Side-chain swaps in a nanobody designed against a DUF1993 protein

The target is a DUF1993 domain-containing protein from an unclassified Janthinobacterium.

Target sequence, which may be one domain of the protein: MSVYAITIPCFAQMLRSLTTLLAKGEERAQALGFDAQNLLESRLAPDMHTLARQVEFTCTQAQEAVCRLTQQPLPLLETPANMPAARALIARTLELLAAADRAAIDASAQQPVAITLGGGLTFDMTGQEYAVNWATPQFYFHLVTAYNILRHNGVPLGKAEYVQHMFAYARPA

Starting nanobody, numbered sequentially along the chain rather than by an antibody scheme: DVQLVESGGGLVQPGGSLRLSCAASESISVKYVMAWYRQGPGEQRELVAVIFAEDETDYADSVKGRFTISRDNAKNMVYLLMSNLRPEDTAVYYCNRVLESPWGQGTQVTVSS

Modelled complex:
Amino acid sequence: MSVYAITIPCFAQMLRSLTTLLAKGEERAQALGFDAQNLLESRLAPDMHTLARQVEFTCTQAQEAVCRLTQQPLPLLETPANMPAARALIARTLELLAAADRAAIDASAQQPVAITLGGGLTFDMTGQEYAVNWATPQFYFHLVTAYNILRHNGVPLGKAEYVQHMFAYARPA
Amino acid sequence: DVQLVESGGGLVQPGGSLRLSCAASESISVKYVMAWYRQGPGEQRELVAVIFAEDETDYADSVKGRFTISRDNAKNMVYLLMSNLRPEDTAVYYCNRVLESPWGQGTQVTVSS
Repeated sequence: MSVYAITIPCFAQMLRSLTTLLAKGEERAQALGFDAQNLLESRLAPDMHTLARQVEFTCTQAQEAVCRLTQQPLPLLETPANMPAARALIARTLELLAAADRAAIDASAQQPVAITLGGGLTFDMTGQEYAVNWATPQFYFHLVTAYNILRHNGVPLGKAEYVQHMFAYARPA
Repeated sequence: DVQLVESGGGLVQPGGSLRLSCAASESISVKYVMAWYRQGPGEQRELVAVIFAEDETDYADSVKGRFTISRDNAKNMVYLLMSNLRPEDTAVYYCNRVLESPWGQGTQVTVSS
């Protein structure tokens, strides 16, 4: 199993979808005459993170996957404060994924990866276990939450925007 | 190590213009996504302009039509042309690769009536 193939291009295609989702949010805000900033500050529940934080965490999981699977220092990201910043963060993350070393990532499949949480809890895994059991669920959790915040606020989204890449596989009419 | 050095700030009257410069060290390429930010006293740091790898640009609503981001890939430089400046544009201005530490010292822009 290629650890690269199940992470990097998958995260990249979904980050491009996230860009589309945010653009749809901006279009809706303009059409209804409200500040798109209100979408970035929205959340599904009082104790859940804002859309801005969900975008940041989605990008963080993708960037951390590259760093952890290539034994590089973890990135330190800031929360985007406006829509241009959110779009720029996704674009920066896509640049990092495009530059990722496939051979180095695939070589990590059986190498140790450790995740230490606040409070000192540490999870010990191989690179493959990290990719499948941590990086992928965490990335999609935040991505789907971002989708749901936008949808909850009336942005006209559906699965077509979420999996826009699937049209490349469509059977000709 | 200092990776990005901002310059060109100063004191200017309302309606005036300034051109900020960002010199990147050889370890940083400005051909990728680059942005200008600002932070006023007691305020959160705000992205005001971004330039993408394909030279598309975007701006915060507060500066659209007044600010222009550009770059010179050969000189490894990023610029911010600010025109029709207002007192609310007073801030320390920063250049960065997008929301990444560490930040440079920035360059102070003061617009006083």

All structures and all changes in binding described here are computational predictions, and none has been checked by experiment.

The first mutant carries F52M, in the nanobody's CDR2, and is predicted to weaken binding. In the starting design, Phe52 lies against Arg87, Ala88 and Ala91 on a helix of the target. Alanines leave a helix face low and open, so a broad aromatic ring can plausibly cover them while resting against the arginine. Methionine is also hydrophobic, but it is narrow and flexible. The mutant cannot be placed reliably on the target, so its new contacts are unknown, and the starting sequence remains the working design.

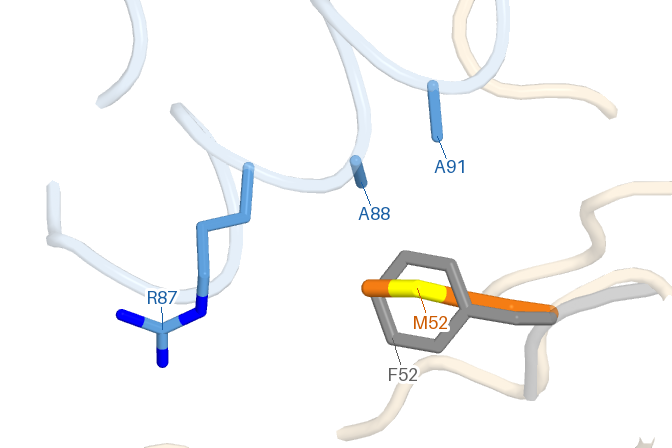
The F52M swap beside target Arg87, Ala88 and Ala91, with the old side chain in gray, the new one in orange and the target's residues in blue. Here and below, any dashes link polar atoms that lie close in one sampled model; some don't hold up in repeat predictions, and the text doesn't count them.

The swap S101R, in CDR3, is predicted to strengthen binding. The nanobody's Ser101 only grazes Leu76, which lies in a loop of the target, whereas Arg101 makes substantial contact with it. Although arginine is usually thought of as a charge, its long hydrocarbon stem can also lie against a nonpolar neighbor. That extra reach probably accounts for the gain. S101R is carried forward into the working design.

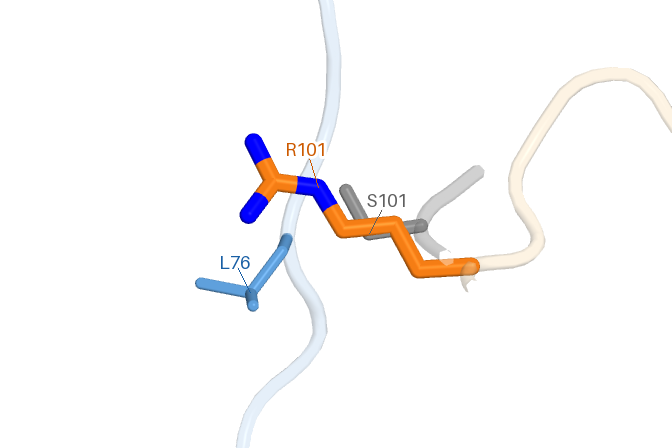
The S101R swap beside target Leu76.

With F52I, the prediction is for much weaker binding. Isoleucine keeps this CDR2 position hydrophobic, but it branches close to the backbone and has no flat face to lay across target Arg87, Ala88 and Ala91. No dependable model of the complex emerges. The result suggests that the site depends on the shape of the phenylalanine as well as its nonpolar character, and Phe52 stays.

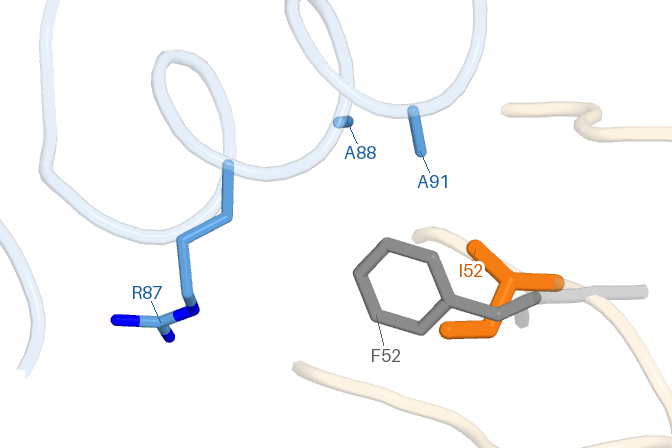
The F52I swap beside target Arg87, Ala88 and Ala91.

The next mutant, V98F in CDR3, is predicted to weaken binding sharply. The nanobody's Val98 sits against Ala88, Leu89 and Arg92 of the target helix. The mutant's position on the target is uncertain, so the cause can only be inferred: where a small side chain already meets the helix, a phenyl ring may be too large to fit without displacing the loop. Valine is retained.

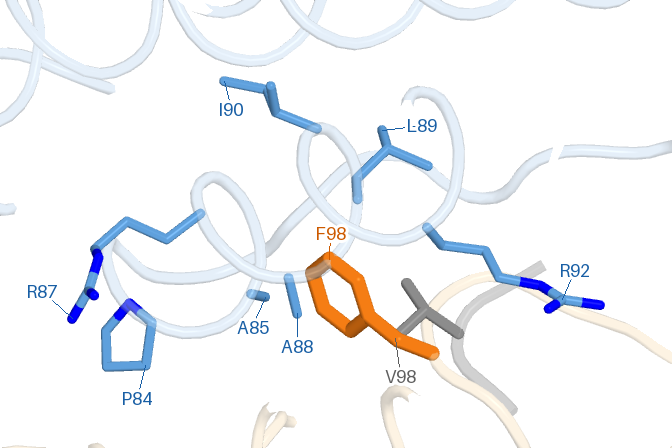
The V98F swap, with the mutant laid onto the earlier design's pose, beside target Pro84, Ala85, Arg87, Ala88, Leu89, Ile90 and Arg92.

F52M is now made in the working design that contains Arg101, and here it is predicted to weaken binding greatly. Once again the ring that covers target Arg87, Ala88 and Ala91 is removed, and the modelled nanobody finds no convincing placement. The improved contact in CDR3 does not appear to compensate for this change in CDR2, and the swap is discarded.

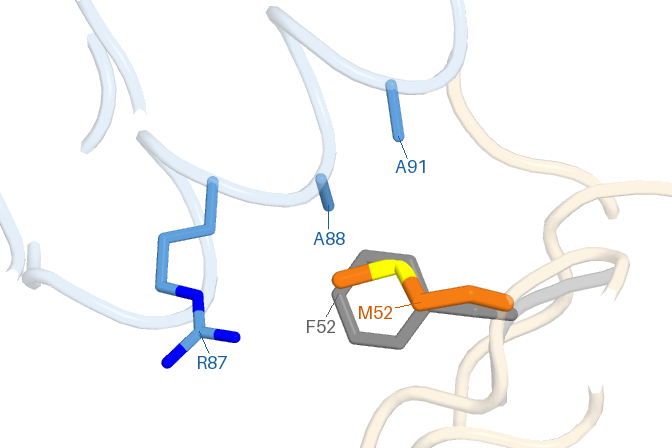
The F52M swap in the Arg101 background, beside target Arg87, Ala88 and Ala91.

A large predicted loss of binding follows from Y59N, also in CDR2. The nanobody's Tyr59 makes only glancing contact with target Pro84, yet the asparagine mutant yields no trustworthy complex. So small a contact does not explain so large an effect. One possibility is that the tyrosine supports the nanobody's own structure in a way that a short, polar side chain cannot. The working design keeps Tyr59.

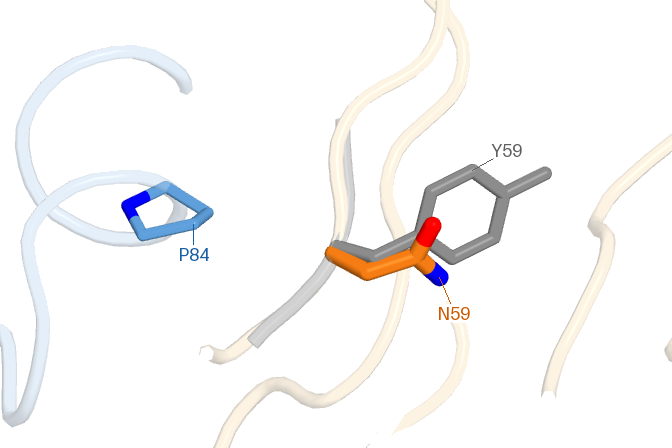
The Y59N swap beside target Pro84.

The mutant F52D is predicted to weaken binding severely. An aspartate at this CDR2 position could in principle pair with target Arg87, but the nanobody's Glu56 and Asp58 already form salt bridges with that arginine in the starting complex. The swap also puts a charge where the ring covered target Ala88 and Ala91, whose methyl groups cannot replace the water that a carboxylate would have to shed. These are likely reasons only, since the mutant's binding geometry is unresolved. It is set aside.

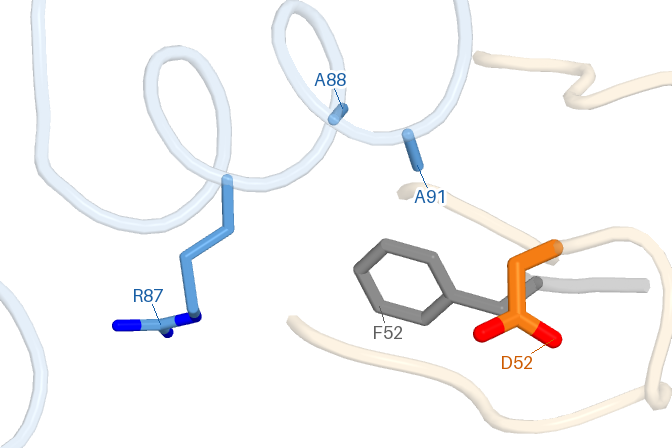
The F52D swap beside target Arg87, Ala88 and Ala91.

In CDR1, Y32S is predicted to strengthen binding greatly. The nanobody's Tyr32 leans against Glu95 of the target helix, while the much smaller Ser32 forms a hydrogen bond with it. The surrounding contacts shift as well. The nanobody's Val33 gains contact with target Ala88 and sits more fully against Ala91, and the backbone of its Val98 gains a hydrogen bond to target Arg92. In exchange, Val33 no longer rests against Glu95, and the nanobody's Glu100 loses its salt bridge with Arg92.

A reasonable interpretation is that serine offers the glutamate a well-placed hydroxyl, while removing the ring lets the neighboring residues settle against the helix. Y32S joins S101R in the working design.

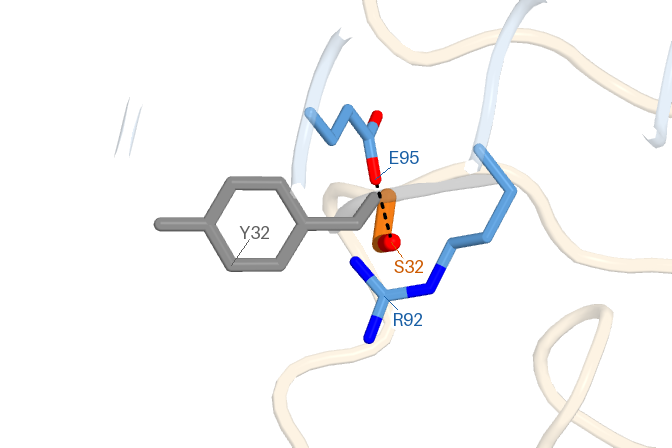
The Y32S swap beside target Arg92 and Glu95.

Y59F is predicted to leave binding essentially unchanged. The swap removes only the hydroxyl from this CDR2 residue, and Phe59 brushes target Pro84 just as the tyrosine does. Elsewhere, the nanobody's Val33 loses contact with target Arg92, at no evident overall cost. The hydroxyl therefore seems dispensable, but removing it brings no advantage, so the working design is unaltered.

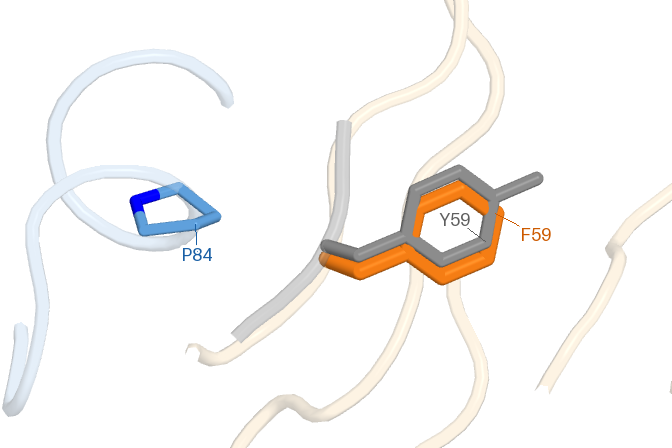
The Y59F swap beside target Pro84.

The conservative CDR1 swap S32T is predicted to weaken binding. Thr32 preserves the hydrogen bond that serine makes to target Glu95 and adds one to target Arg92, so the contacts do not explain the decline. Threonine's extra methyl group may be awkward at a position that also fares better without tyrosine's bulk. An additional hydrogen bond in a model is no guarantee of a better design, and Ser32 is kept.

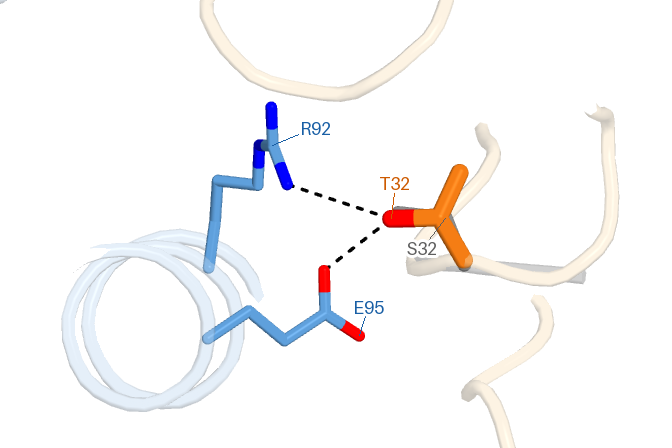
The S32T swap beside target Arg92 and Glu95.

For L99S, in CDR3, the prediction is stronger binding. In the current working design, the nanobody's Leu99 lies against target Leu77, Leu89 and Arg92. Ser99 only skims those residues and target Gln63, so direct contact is given up. At the same time, the nanobody's Glu100 recovers its salt bridge with Arg92, and its Val33 again rests against target Glu95. The benefit is probably indirect, with a small, adaptable residue allowing its neighbors to take up better positions. L99S becomes part of the working design.

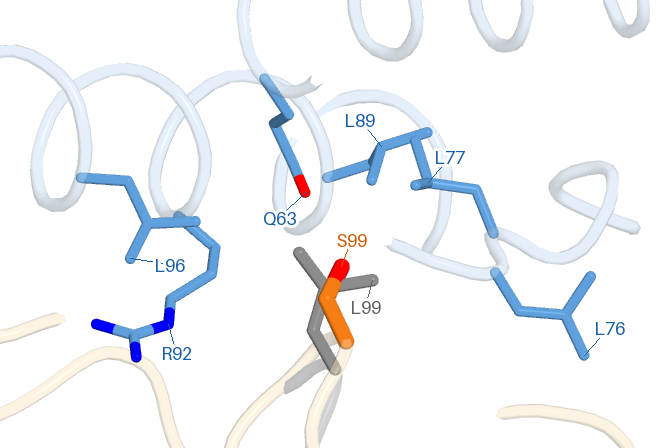
The L99S swap beside target Gln63, Leu76, Leu77, Leu89, Arg92 and Leu96.

V98W, at the adjacent CDR3 position, is predicted to weaken binding substantially. The nanobody's Val98 contacts target Ala88 and Arg92 and hydrogen-bonds to Arg92 through its backbone. Trp98 spreads over target Leu77, Glu78, Pro80, Ala88 and Leu89 and forms a hydrogen bond to the backbone of Ala85, but it abandons Arg92.

The disturbance travels across the interface. The nanobody's Ser32 loses its hydrogen bond to target Glu95, Val33 loses contact with Arg92, and Arg101 loses a salt bridge that it makes with target Glu78 in the working design. Together with V98F, this suggests that a large ring here is accommodated only at the expense of the overall fit. Val98 remains.

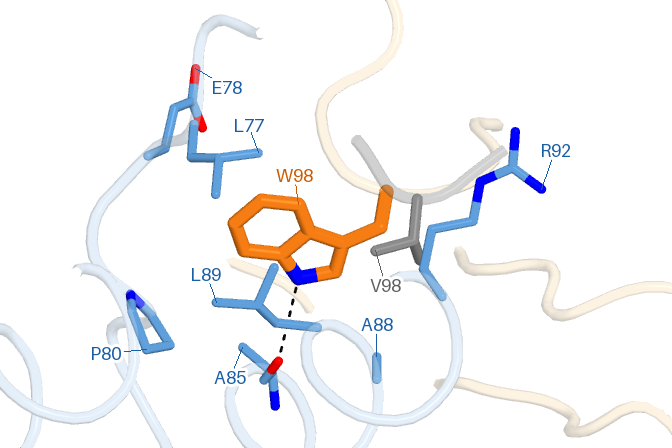
The V98W swap beside target Leu77, Glu78, Pro80, Ala85, Ala88, Leu89 and Arg92.

The CDR2 mutant Y59M shows no appreciable change in predicted binding. Like tyrosine, Met59 makes only marginal contact with target Pro84. Since phenylalanine and methionine are tolerated and asparagine is not, the position seems to need a sizeable, largely nonpolar side chain, though not necessarily an aromatic one. With nothing gained, the tyrosine stays.

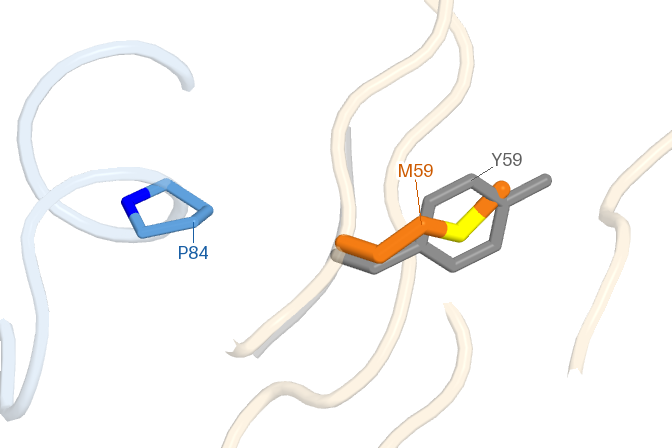
The Y59M swap beside target Pro84.

The charge reversal R97D, in CDR3, is predicted to make binding much weaker. The nanobody's Arg97 lies against target Arg92, bringing like charges close together, and an aspartate might seem a natural partner in its place. However, the short Asp97 scarcely reaches Arg92 and forms no salt bridge. The target arginine also loses its salt bridge with the nanobody's Glu100 and its hydrogen bond with the Val98 backbone, and Ser32 no longer bonds to target Glu95. Glu100 now contacts target Pro75, while the nanobody's Asp58 comes near the similarly charged target Glu26.

Arginines can stack against one another despite their charge, and Arg97 may help to organize this region in that way. It is retained.

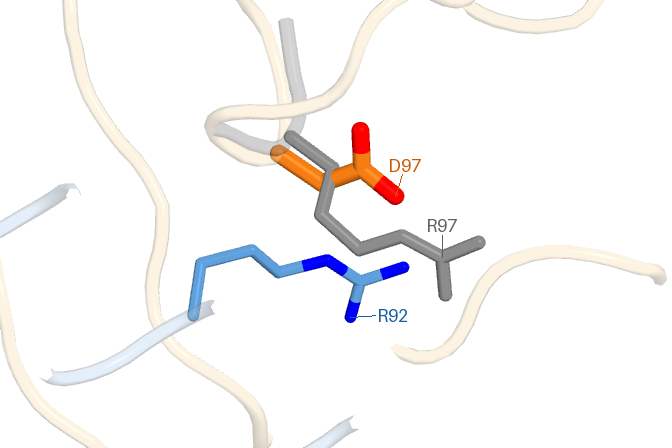
The R97D swap beside target Arg92.

In CDR1, V33Y is predicted to weaken binding markedly. The nanobody's Val33 nestles among target Ala88, Ala91, Arg92 and Glu95, and its backbone hydrogen-bonds to Glu95. A backbone bond requires close approach, which a bulky tyrosine would probably obstruct. The mutant has no well-defined position on the target, so this remains an inference, and the valine is kept.

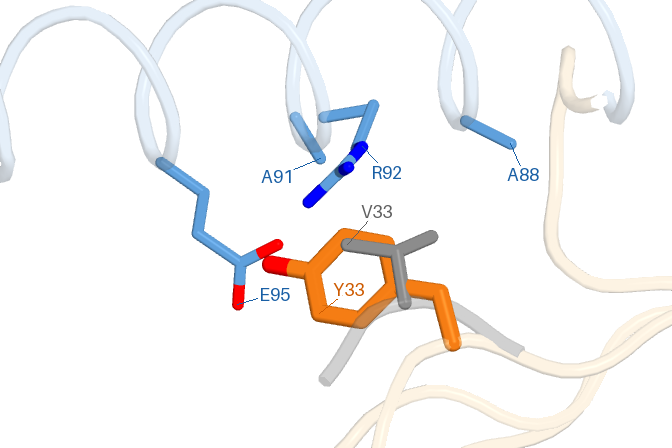
The V33Y swap beside target Ala88, Ala91, Arg92 and Glu95.

F52L, back in CDR2, is predicted to weaken binding. Where Phe52 covers target Arg87, Ala88 and Ala91, Leu52 retains only a light touch on Ala91. The nanobody's Glu56 also loses its salt bridge with Arg87, and a new hydrogen bond from its Ser32 to target Arg92 does not make up the difference. Methionine, isoleucine, aspartate and leucine all fall short here, which points to a need for the ring's broad surface. Phe52 stays in the working design.

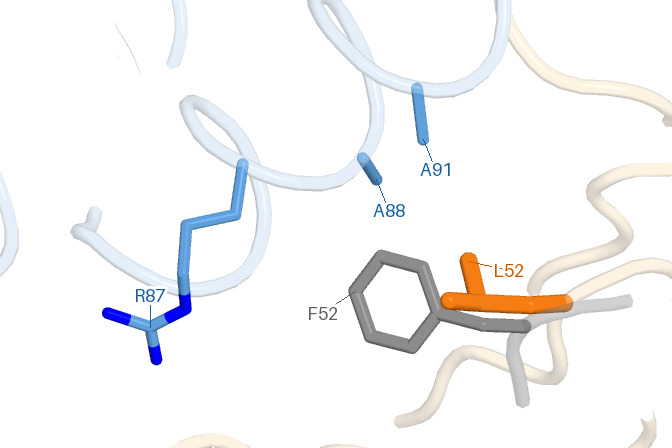
The F52L swap beside target Arg87, Ala88 and Ala91.

Predicted binding weakens with S99R, in CDR3. In place of serine's light contacts with target Gln63, Leu77, Leu89 and Arg92, Arg99 lies against target Glu78 and forms a salt bridge with it. However, the hydrogen bonds from the nanobody's Ser32 to target Glu95 and from its Val98 backbone to target Arg92 both disappear, and its Asp58 approaches the like charge of target Glu26. The new ion pair seems to come at the price of a poorer seat on the helix, and the swap is not adopted.

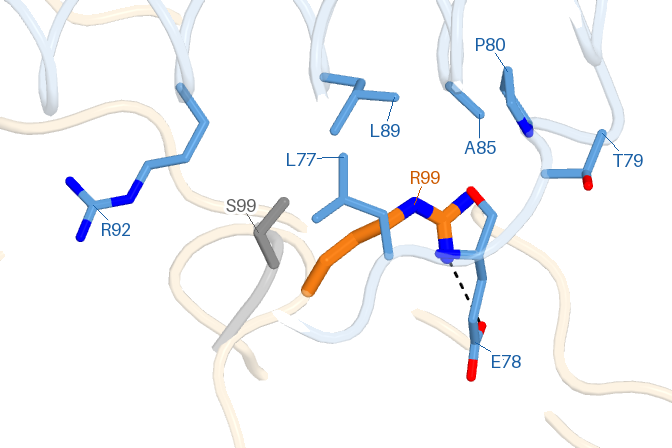
The S99R swap beside target Leu77, Glu78, Thr79, Pro80, Ala85, Leu89 and Arg92.

S99P, at the same position, is predicted to weaken binding. Of the target residues that serine skims, Pro99 grazes only Leu89. Target Arg92 loses both its contact with the nanobody's Val33 and its hydrogen bond with the Val98 backbone. Proline is compact, but its ring restricts the backbone and removes the amide hydrogen. Taken with leucine and arginine, this suggests that position 99 needs flexibility as well as small size. Ser99 is kept.

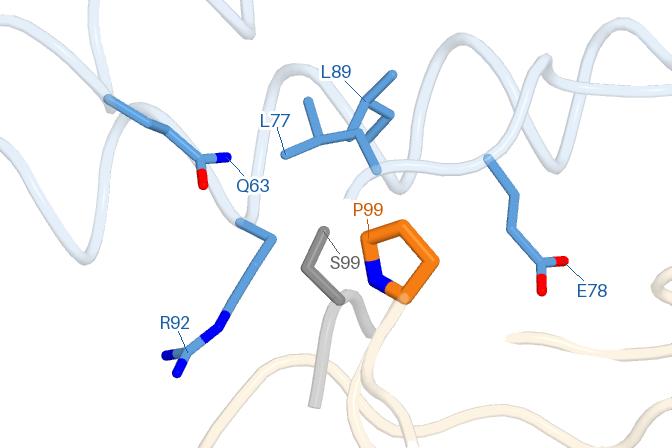
The S99P swap beside target Gln63, Leu77, Glu78, Leu89 and Arg92.

The best design overall combines Y32S, L99S and S101R. It is predicted to bind much more strongly than the starting nanobody, and its interface is modelled with confidence.

Final sequence: DVQLVESGGGLVQPGGSLRLSCAASESISVKSVMAWYRQGPGEQRELVAVIFAEDETDYADSVKGRFTISRDNAKNMVYLLMSNLRPEDTAVYYCNRVSERPWGQGTQVTVSS

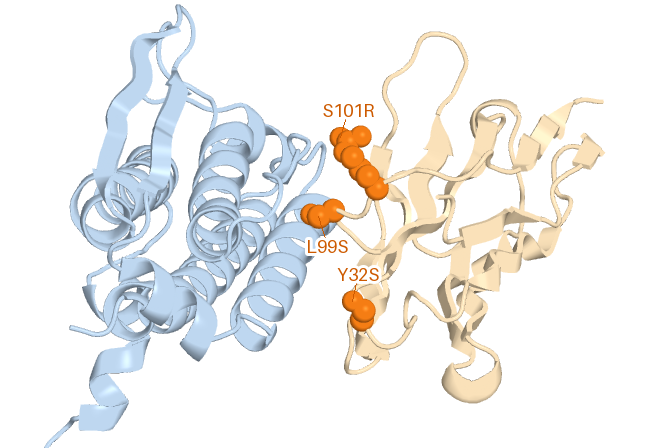
The whole final complex, with the target in pale blue, the nanobody in pale orange and the side chains that differ from the start as orange spheres.

The predictions favor a binder that fits closely along the target helix from Pro84 to Glu95. On the nanobody, this calls for the flat ring of Phe52 over target Arg87, Ala88 and Ala91, and for compact hydrophobic side chains at Val33 and Val98, whose backbones hydrogen-bond to target Glu95 and Arg92, respectively. Serine is preferred at position 32, where it bonds to Glu95, and at position 99, where it seems to give its neighbors room. Arginine is favored at position 97, against Arg92, and at position 101, where it contacts target Leu76, hydrogen-bonds to that residue's backbone and pairs with target Glu78. Position 59 tolerates sizeable, largely nonpolar side chains.

Other nanobody residues complete the modelled interface, although no swap tests them. Glu56 and Asp58 pair with target Arg87, and Glu100 with Arg92. Val50 meets target Ala88, while the framework residue Leu47 lies against target Pro84 and Ala85 and bonds through its backbone to Asn82.

The predictions argue against large rings at nanobody positions 32, 33 and 98, nonaromatic replacements at 52, asparagine at 59, aspartate at 97, and bulk or rigidity at 99. More generally, they favor preserving the network around target Arg92 and Glu95 over adding a contact that disrupts it.